# Designing an antibody Fv against ferrous iron transport protein A

The target is ferrous iron transport protein A from Erysipelotrichaceae: MTTLSTIEIGQTVEVKKLDLDEATALRLQSLGMIIGTKITVLARKGKGTMIIDLRKTRFALGPSITEHIEVEHV

The starting Fv, with heavy (H:) and light (L:) chains each numbered sequentially: VH: EVQLLESGGRLVQPGGSLTLSCAASGFTFDDYHMSWLRQAPGKGLEWVSGILGASDFAYYAASVKGRFTISRDNSKNTLYLQMNSLTADDTAVYYCAKDDEDGDIPGYIEYWGQGTLVTVSS VL: DIQMTQSPSTLSASVGDRVNITCRASQSIAYFLAWYQQKPGKAPKFLMYKASNLATGVPSRFSGSGSGTEFTLTISSLQPDDFATYYCQHYFNFPITFGQGTKVEIK

The predicted pose of the binder on its target:
Amino acid sequence: MTTLSTIEIGQTVEVKKLDLDEATALRLQSLGMIIGTKITVLARKGKGTMIIDLRKTRFALGPSITEHIEVEHV
Amino acid sequence: EVQLLESGGRLVQPGGSLTLSCAASGFTFDDYHMSWLRQAPGKGLEWVSGILGASDFAYYAASVKGRFTISRDNSKNTLYLQMNSLTADDTAVYYCAKDDEDGDIPGYIEYWGQGTLVTVSS
Amino acid sequence: DIQMTQSPSTLSASVGDRVNITCRASQSIAYFLAWYQQKPGKAPKFLMYKASNLATGVPSRFSGSGSGTEFTLTISSLQPDDFATYYCQHYFNFPITFGQGTKVEIK
Repeated sequence: MTTLSTIEIGQTVEVKKLDLDEATALRLQSLGMIIGTKITVLARKGKGTMIIDLRKTRFALGPSITEHIEVEHV
Repeated sequence: EVQLLESGGRLVQPGGSLTLSCAASGFTFDDYHMSWLRQAPGKGLEWVSGILGASDFAYYAASVKGRFTISRDNSKNTLYLQMNSLTADDTAVYYCAKDDEDGDIPGYIEYWGQGTLVTVSS
Repeated sequence: DIQMTQSPSTLSASVGDRVNITCRASQSIAYFLAWYQQKPGKAPKFLMYKASNLATGVPSRFSGSGSGTEFTLTISSLQPDDFATYYCQHYFNFPITFGQGTKVEIK
């Protein structure tokens, strides 16, 4: 099983599962992340924060979130 | 101790330009998202712009997009806001702000600077 | 955009009173809500995140509750230091927005 937190910069993956509490999952869905969504990893920061591109929206997620997003390489 | 000190606010004419600066200390500047917010005299708070740590990824409120540019110089621990095509609606105290500790965007504001006043008037 | 509406706009109370300030979101924001206190002539001060989690150094007389669309900031026993304007702010999605503020005046 692969989580978003392990994905290298420049790679595009597909969301398979949001293994997060309901409130956090709803927030991610409001930002455009649902099962089947493609995510491209744009950058990383030293504290594990990942900058992602999702449906032409860019935002940042910390490791407490990215460790619980299951993805599949495309 | 986190410290944020804004400067550069002054009186400008409509259509003018101005650059605000924010000197930051007391934290690892590169690791944190930074924001500008503003408050018109006697009014509420409005988020203006944000910028991610060591990257050029910037976000803008619709009211300022295309006119304002946020930037940072991580070697100087300094945040900037370039403001162009100013109108009376841009009159406000501008606050430099450090976003939440976890670095999520969107987020909440842990620390605020003292503010710098920009007045746009003939 | 999510609109945040506070009530009342102004509230007058005496020292020792229990004060409730309401914040309503135009759509569900789950618990992604922060509160700020601002005294005249000063920058806002961070009070709470996740609707109810107090920031470091905030007195225990402050509490928050709610989720979804309705939230409440409570001051259990108003002190002179609590005269201020209070703002709620959502951080559920873009853009982040603030309520219009609630001014608490001491009688």

Every structure and outcome here reflects a computational prediction, not a laboratory measurement.

## Candidate 1: H:D30->E/L:F92->W

H:D30 grazes target K45. L:F92 rests against target L26, R27 and S30, and its backbone hydrogen-bonds to R27 (target residues carry no prefix). Does predicted binding drop with these replacements?

Result: Yes, it drops. No reliable pose emerges, so the cause is unclear, though tryptophan may be too bulky here. The starting Fv remains the working design, which changes only when a candidate improves on it.

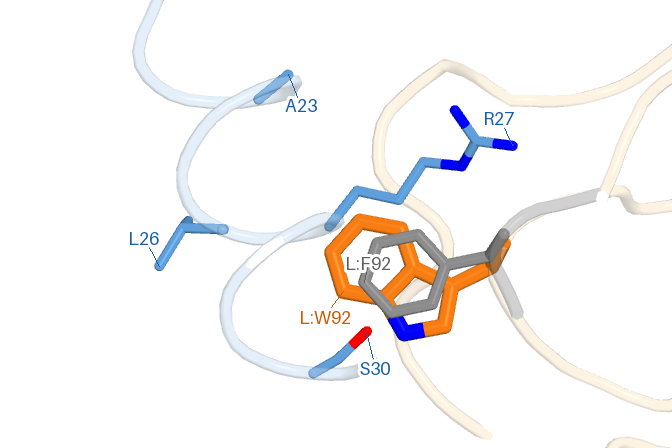
L:F92->W beside target A23, L26, R27 and S30, with the old side chain gray, the new one orange and target residues blue. The close-ups each come from a single predicted structure, whose polar contacts are dashed; the text counts only contacts that most of the models share.

## Candidate 2: H:G107->D/L:F94->W

H:G107 only brushes R27, while L:F94 lies against the hydrophobic pair L31 and F59. Is this candidate expected to hold the target as well as before?

Result: No, it is predicted to hold less well. Its placement is uncertain. Either a charged side chain in place of glycine or a larger ring could disturb the fit.

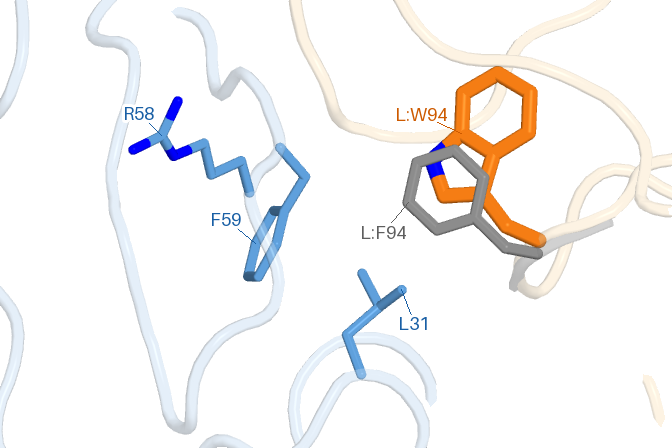
L:F94->W, laid onto the earlier design's pose, with target L31, R58 and F59.

## Candidate 3: H:I109->V/L:F32->W

H:I109 has no lasting contact with the target. L:F32 covers A23, T24 and R27 on a target helix. Will modelled binding be worse?

Result: No, better, and both replacements enter the working design. L:W32 keeps that packing and adds a hydrogen bond to the A23 backbone, although the L:F92 backbone loses its bond to R27. H:V109 still makes no steady contact. Tryptophan's ring NH, which phenylalanine lacks, plausibly explains the gain, but neither replacement is tested alone.

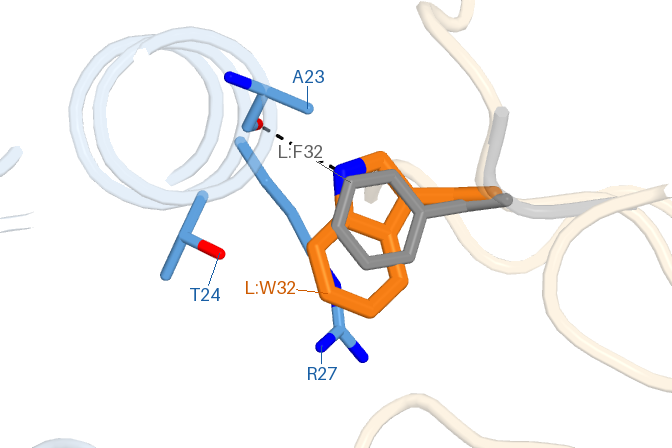
L:F32->W with target A23, T24 and R27.

## Candidate 4: H:Y59->R/L:Y91->F/L:N93->Y

H:Y59 leans on R58 and hydrogen-bonds to the backbone of R58 and F59. The L:Y91 backbone bonds to R27, and L:N93 bonds to S30. True or false: these replacements boost predicted affinity.

Result: False; predicted affinity falls sharply, and no dependable pose is found. Arginine may be repelled by target R58, and tyrosine may not fit where the small asparagine meets S30.

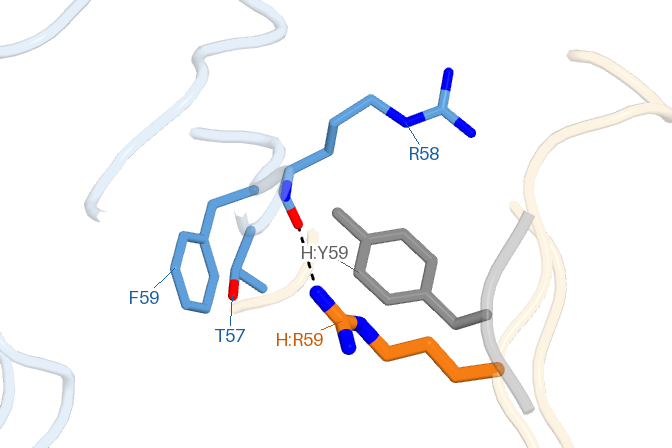
H:Y59->R with target T57, R58 and F59.

## Candidate 5: H:G53->D/L:A30->M

H:G53 scarcely reaches K45, and L:A30 sits against A23. Would you keep this candidate or drop it?

Result: Drop it; predicted binding suffers. H:D53 forms no salt bridge and still just grazes K45, while L:M30 reaches L26 as well as A23. These contacts do not explain the decline.

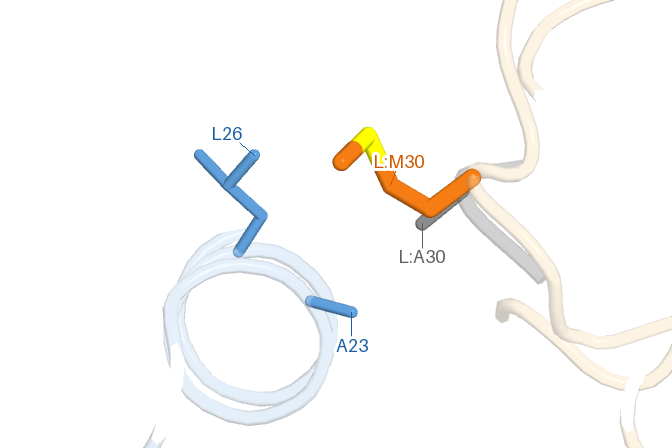
L:A30->M with target A23 and L26.

## Candidate 6: H:L52->F/H:D104->H

H:L52 packs against I51. H:D104 forms a salt bridge with R27 and a hydrogen bond to the G62 backbone. Judge this pair: does computed binding drop?

Result: Yes, it drops. H:F52 touches I51, R58 and F59, H:H104 keeps the G62 bond and meets L61, G62 and I65, and the H:D102 backbone gains a bond to T49. However, the salt bridge disappears, H:F57 leaves I51 and H:Y59 leaves R58. Those losses probably outweigh the added packing.

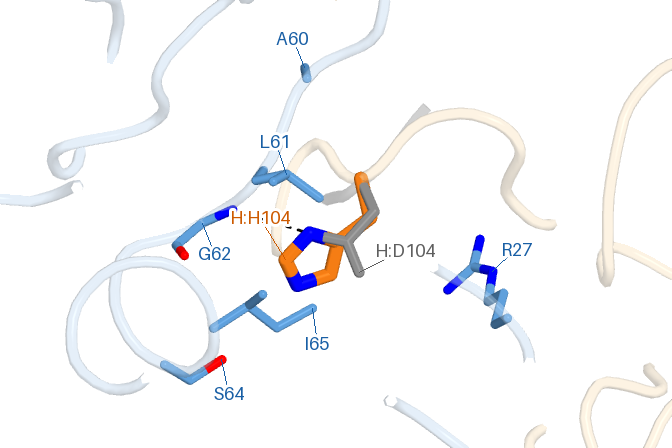
H:D104->H with target R27, A60, L61, G62, S64 and I65.

## Candidate 7: H:L52->N/H:P106->I

H:L52 rests on I51, while H:P106 touches L31 and hydrogen-bonds to R27 through its backbone. Does the modelled Fv hold on as well as before?

Result: No, it is predicted to hold far less well, with no trustworthy pose. Polar asparagine is probably a poor partner for hydrophobic I51. The isoleucine's effect cannot be separated from that.

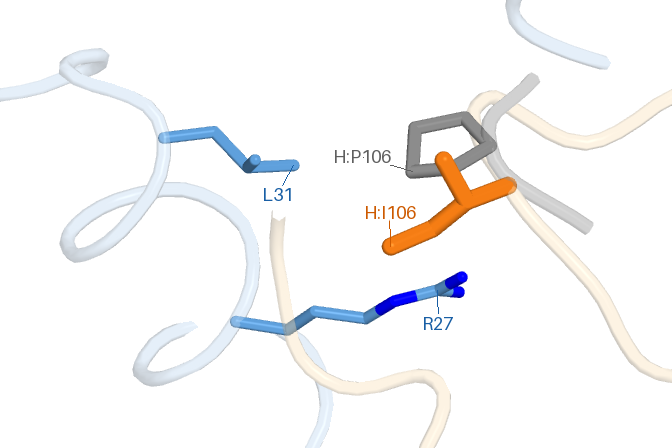
H:P106->I with target R27 and L31.

## Candidate 8: H:L52->I/H:D102->V

H:L52 contacts I51, and H:D102 lightly touches T49 and G62. Is this candidate expected to bind worse?

Result: Yes, far worse in the prediction. The pose shifts, H:I52 has no stable contact and H:V102 merely skims A60. H:F57 packing on I51, H:Y59 packing on R58 and the H:D104 bond to G62 all vanish. Isoleucine's different branching may spoil the fit, or the lost negative charge may matter on this basic surface.

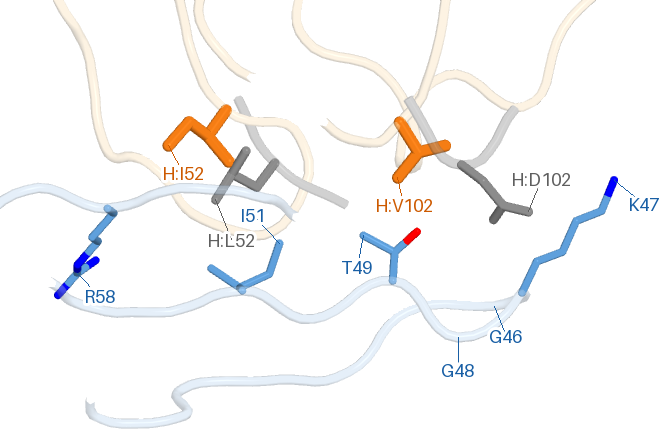
H:L52->I/H:D102->V with target G46, K47, G48, T49, I51 and R58.

## Candidate 9: H:G53->D/L:Y31->D/L:F94->V

H:G53 brushes K45. L:Y31 touches A23 and hydrogen-bonds to D21, and L:F94 nestles against L31, T57 and F59. True or false: computed affinity rises.

Result: False; computed affinity falls steeply, and the complex cannot be placed with confidence. Aspartate near target D21 may cause repulsion, and valine is probably too short to fill the phenylalanine's space.

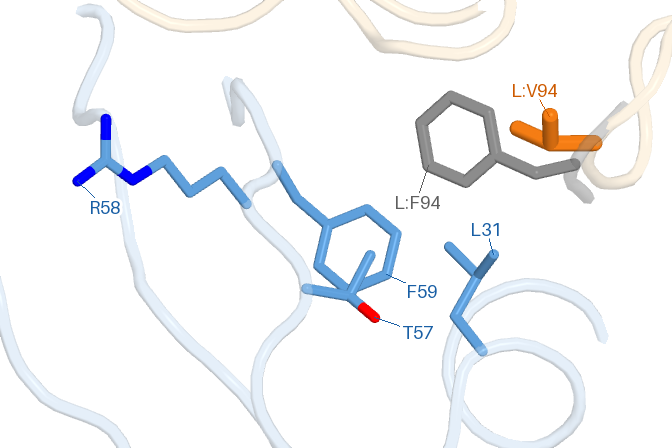
L:F94->V with target L31, T57, R58 and F59.

## Candidate 10: H:D102->E/H:I105->F

H:D102 grazes T49 and G62. H:I105 packs against A60, and their backbones share a hydrogen bond. Would you keep these replacements?

Result: Drop them; predicted binding suffers. H:E102 bonds to S64, and H:F105 trades A60 for R27, L28 and L31. Meanwhile H:L52, H:F57 and H:Y59 lose packing on I51, L42 and R58, respectively. Accommodating the ring may pull CDR-H2 away from the target's strands.

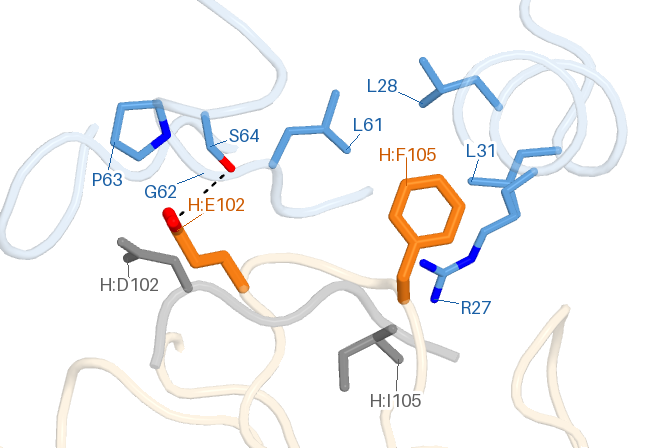
H:D102->E/H:I105->F, with the old binder laid onto the new pose, near target R27, L28, L31 and L61 through S64.

## Candidate 11: H:G107->Y/L:W32->I

H:G107 has only glancing contact with R27. L:W32 covers A23, T24 and R27 and bonds to the A23 backbone. Does predicted binding drop?

Result: Yes, it drops a long way, leaving no credible pose. Isoleucine offers neither a flat ring nor a side-chain hydrogen-bond donor, which may hurt, and tyrosine could crowd the space glycine leaves open.

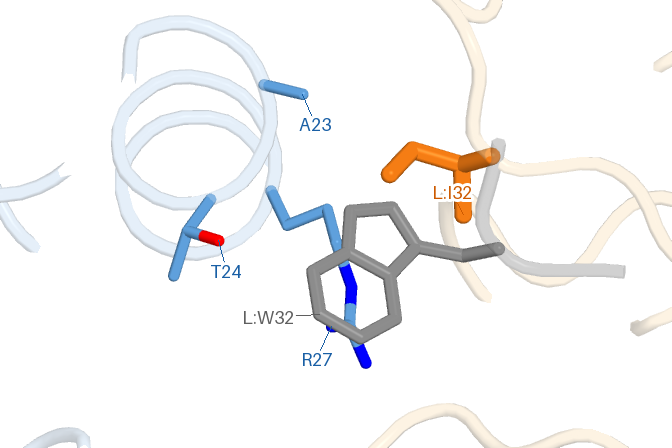
L:W32->I with target A23, T24 and R27.

## Candidate 12: H:Y59->T/H:D104->Y/L:F92->Y

H:Y59 engages R58 and the F59 backbone, H:D104 pairs with R27 and bonds to G62, and L:F92 lies across L26, R27 and S30. Is the predicted grip as good as before?

Result: No, the predicted grip is much weaker, and the pose is unresolved. Tyrosine cannot replace aspartate in a salt bridge, and threonine may be too short to reach the strand. The added hydroxyl at L:92 cannot be judged separately.

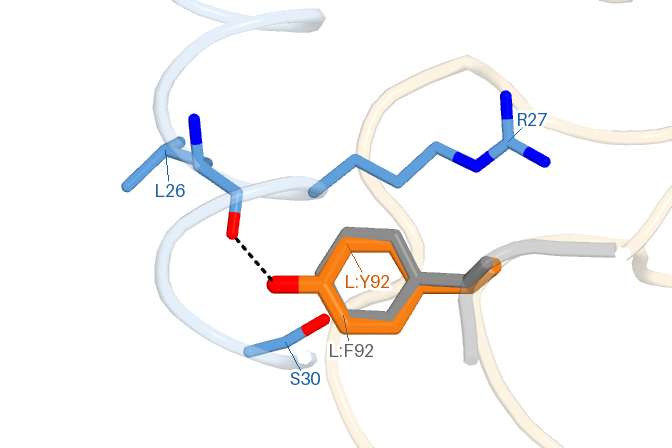
L:F92->Y with target L26, R27 and S30.

## Candidate 13: H:P106->G/L:Y91->T

Both old residues hydrogen-bond to R27 through their backbones, and H:P106 also touches L31. Will modelled binding be worse?

Result: Yes, far worse, with no convincing placement. Backbone bonds depend on loop shape, so flexible glycine and the loss of an aromatic ring may loosen the loops around R27.

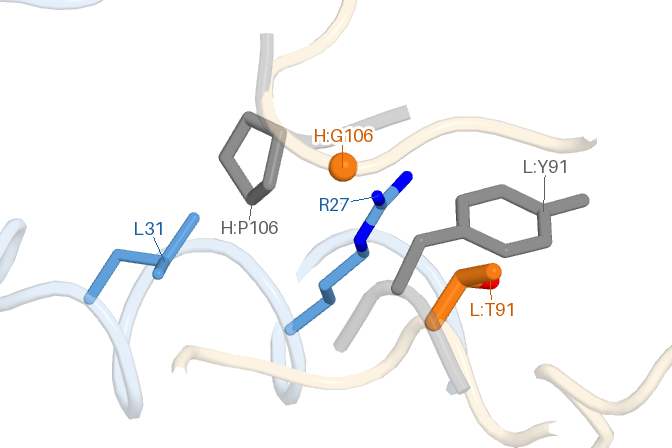
H:P106->G/L:Y91->T with target R27 and L31.

## Candidate 14: H:I105->S/H:P106->N

H:I105 holds A60 through packing and a backbone bond, while H:P106 meets L31 and bonds to R27. True or false: this polar pair boosts predicted affinity.

Result: False; predicted affinity goes down greatly. Both backbone bonds survive, and H:S105 adds another bond to A60 and touches F59. But H:N106 does not pack on L31, and L:F94 loses T57 and F59. Hydrogen bonds apparently cannot make up for hydrophobic coverage here.

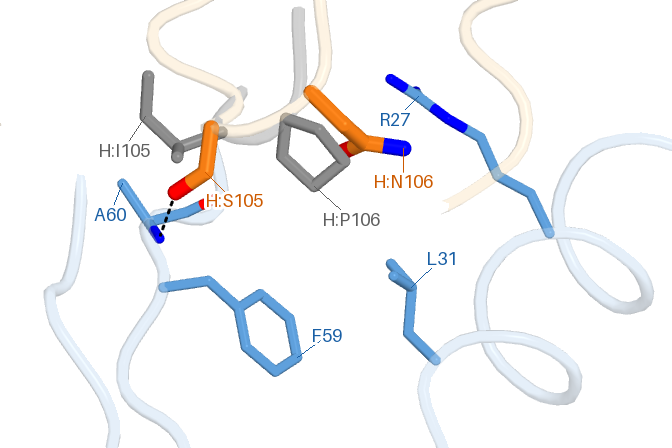
H:I105->S/H:P106->N with target R27, L31, F59 and A60.

## Candidate 15: H:D102->A/L:A30->S/L:W32->F

H:D102 skims T49 and G62, L:A30 touches A23, and L:W32 bonds to A23 while covering it, T24 and R27. Keep this candidate or drop it?

Result: Drop it; computed binding suffers badly and the pose is unreliable. Returning to phenylalanine removes the donor for the A23 bond, though the lost charge and the more polar serine may also contribute.

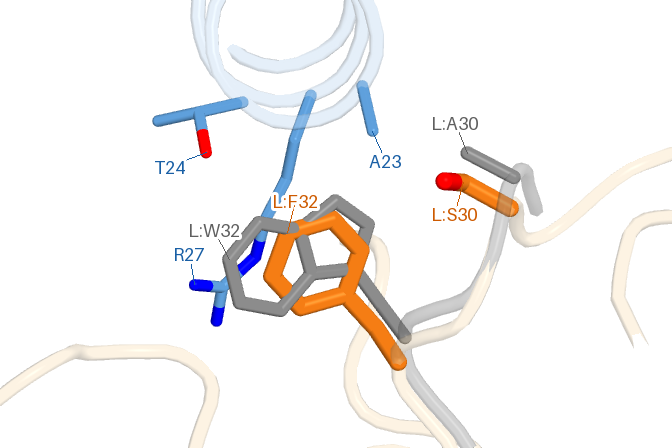
L:A30->S/L:W32->F with target A23, T24 and R27.

## Candidate 16: H:G103->L/L:F94->L

H:G103 hardly touches T49, whereas L:F94 contacts L31, T57 and F59. Judge the two leucines: does predicted binding drop?

Result: Yes, it drops. H:L103 reaches R27 and L61, H:I105 gains F59, and L:Y91 packs against R27. Yet L:L94 only grazes L31, H:L52 loses I51, and H:F57 loses L42 and I51. The new packing seems not to repay the weakened contact with the strands.

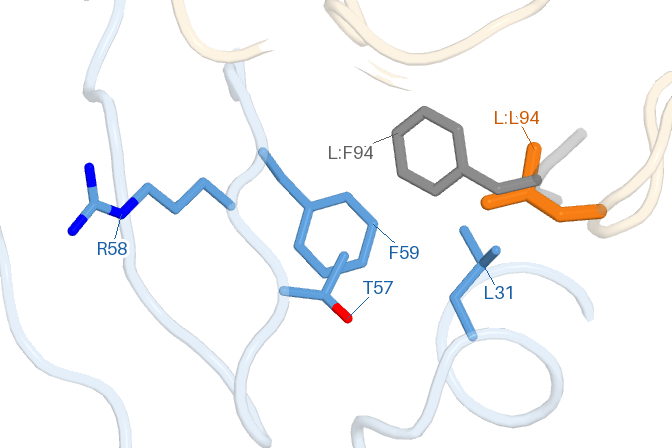
L:F94->L with target L31, T57, R58 and F59.

## Candidate 17: H:G53->W/H:G103->D

Both glycines make only marginal contact, H:G53 with K45 and H:G103 with T49. Is this candidate expected to hold on as well as before?

Result: Yes, it is predicted to hold even better, and both replacements join the working design. H:W53 spreads over A43, R44, K45, T49, M50 and I51, and H:D103 packs against T49, while L:F94 loses T57. The broad ring probably covers previously unused strand surface, although the aspartate may share the credit.

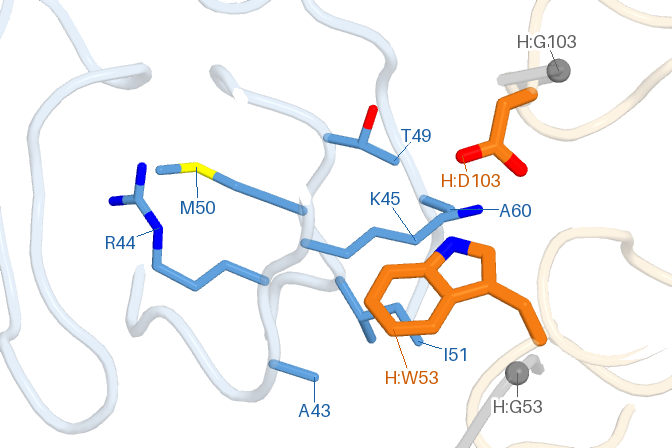
H:G53->W/H:G103->D with target A43, R44, K45, T49, M50, I51 and A60.

## Candidate 18: H:Y59->H/H:I105->P/H:P106->V

H:Y59 leans on R58 and bonds to the R58 and F59 backbone. H:I105 shares a backbone bond with A60, and H:P106 bonds to R27 and touches L31. Will predicted binding be worse?

Result: No, better, and all three replacements are kept. H:H59 retains only the R58 backbone bond. H:P105 gives up the A60 bond but packs against R27, L31, F59 and L61, and H:V106 packs against R27 and L31 without the old hydrogen bond. H:D102 gains a salt bridge with K45 and H:D103 meets G62, while L:Y31 loses D21 and L:W32 loses T24. Moving the proline may reshape CDR-H3 to suit both the hydrophobic patch and K45, but no replacement is isolated.

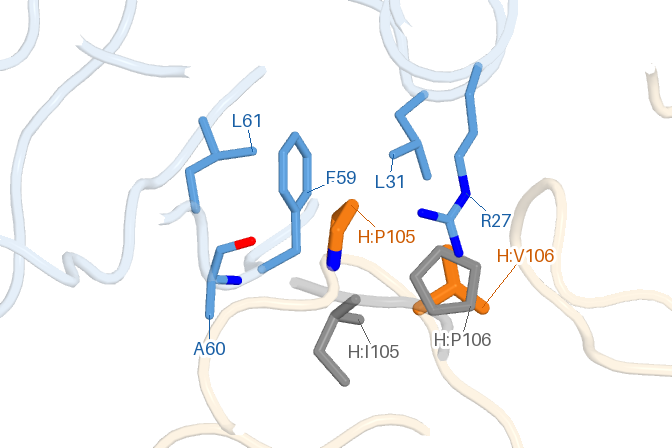
H:I105->P/H:P106->V with target R27, L31, F59, A60 and L61.

## The final design

Candidate 18 is the best overall and is predicted to bind far better than the starting Fv, with a confidently modelled interface. It carries H:G53->W/H:Y59->H/H:G103->D/H:I105->P/H:P106->V/H:I109->V/L:F32->W.

Its sequence: VH: EVQLLESGGRLVQPGGSLTLSCAASGFTFDDYHMSWLRQAPGKGLEWVSGILWASDFAHYAASVKGRFTISRDNSKNTLYLQMNSLTADDTAVYYCAKDDEDDDPVGYVEYWGQGTLVTVSS VL: DIQMTQSPSTLSASVGDRVNITCRASQSIAYWLAWYQQKPGKAPKFLMYKASNLATGVPSRFSGSGSGTEFTLTISSLQPDDFATYYCQHYFNFPITFGQGTKVEIK

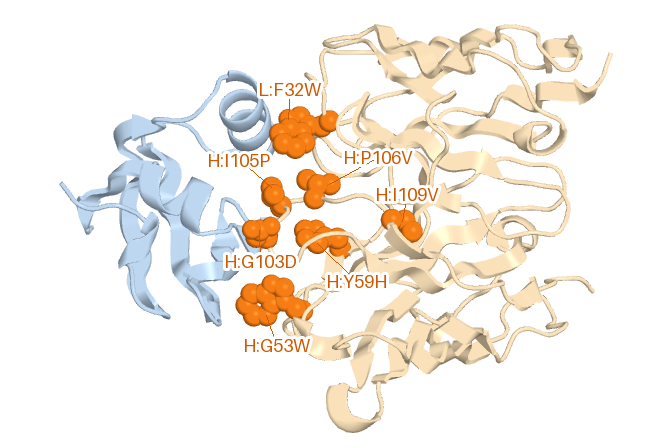
The whole final complex, with the target pale blue, the binder pale orange and side chains that differ from the start as orange spheres.

## What this target wants from a binder

Along the target helix, the predictions favor light-chain aromatics: L:W32 against A23 and R27, L:F92 across L26, R27 and S30, and L:F94 on L31, with the small polar L:N93 bonding to S30. Target R27 is a hub, taking a salt bridge from H:D104 and backbone bonds from L:Y91 and L:F92.

On the strands, they favor hydrophobic H:L52 and H:F57 around I51, a broad ring at H:53, and a hydrogen-bonding ring at H:59 for the R58 backbone. Acidic H:D31 and H:D102 complement K45, while compact, nonpolar H:P105 and H:V106 together cover L31, F59 and L61.

The predictions disfavor candidates that replace H:L52, H:D104 or L:F94, shrink L:W32, enlarge H:G107, or make H:105 and H:106 polar. Because the replacements come in groups, these position-level lessons remain inferences. More broadly, the predictions favor new packing when it leaves CDR-H2 seated on I51.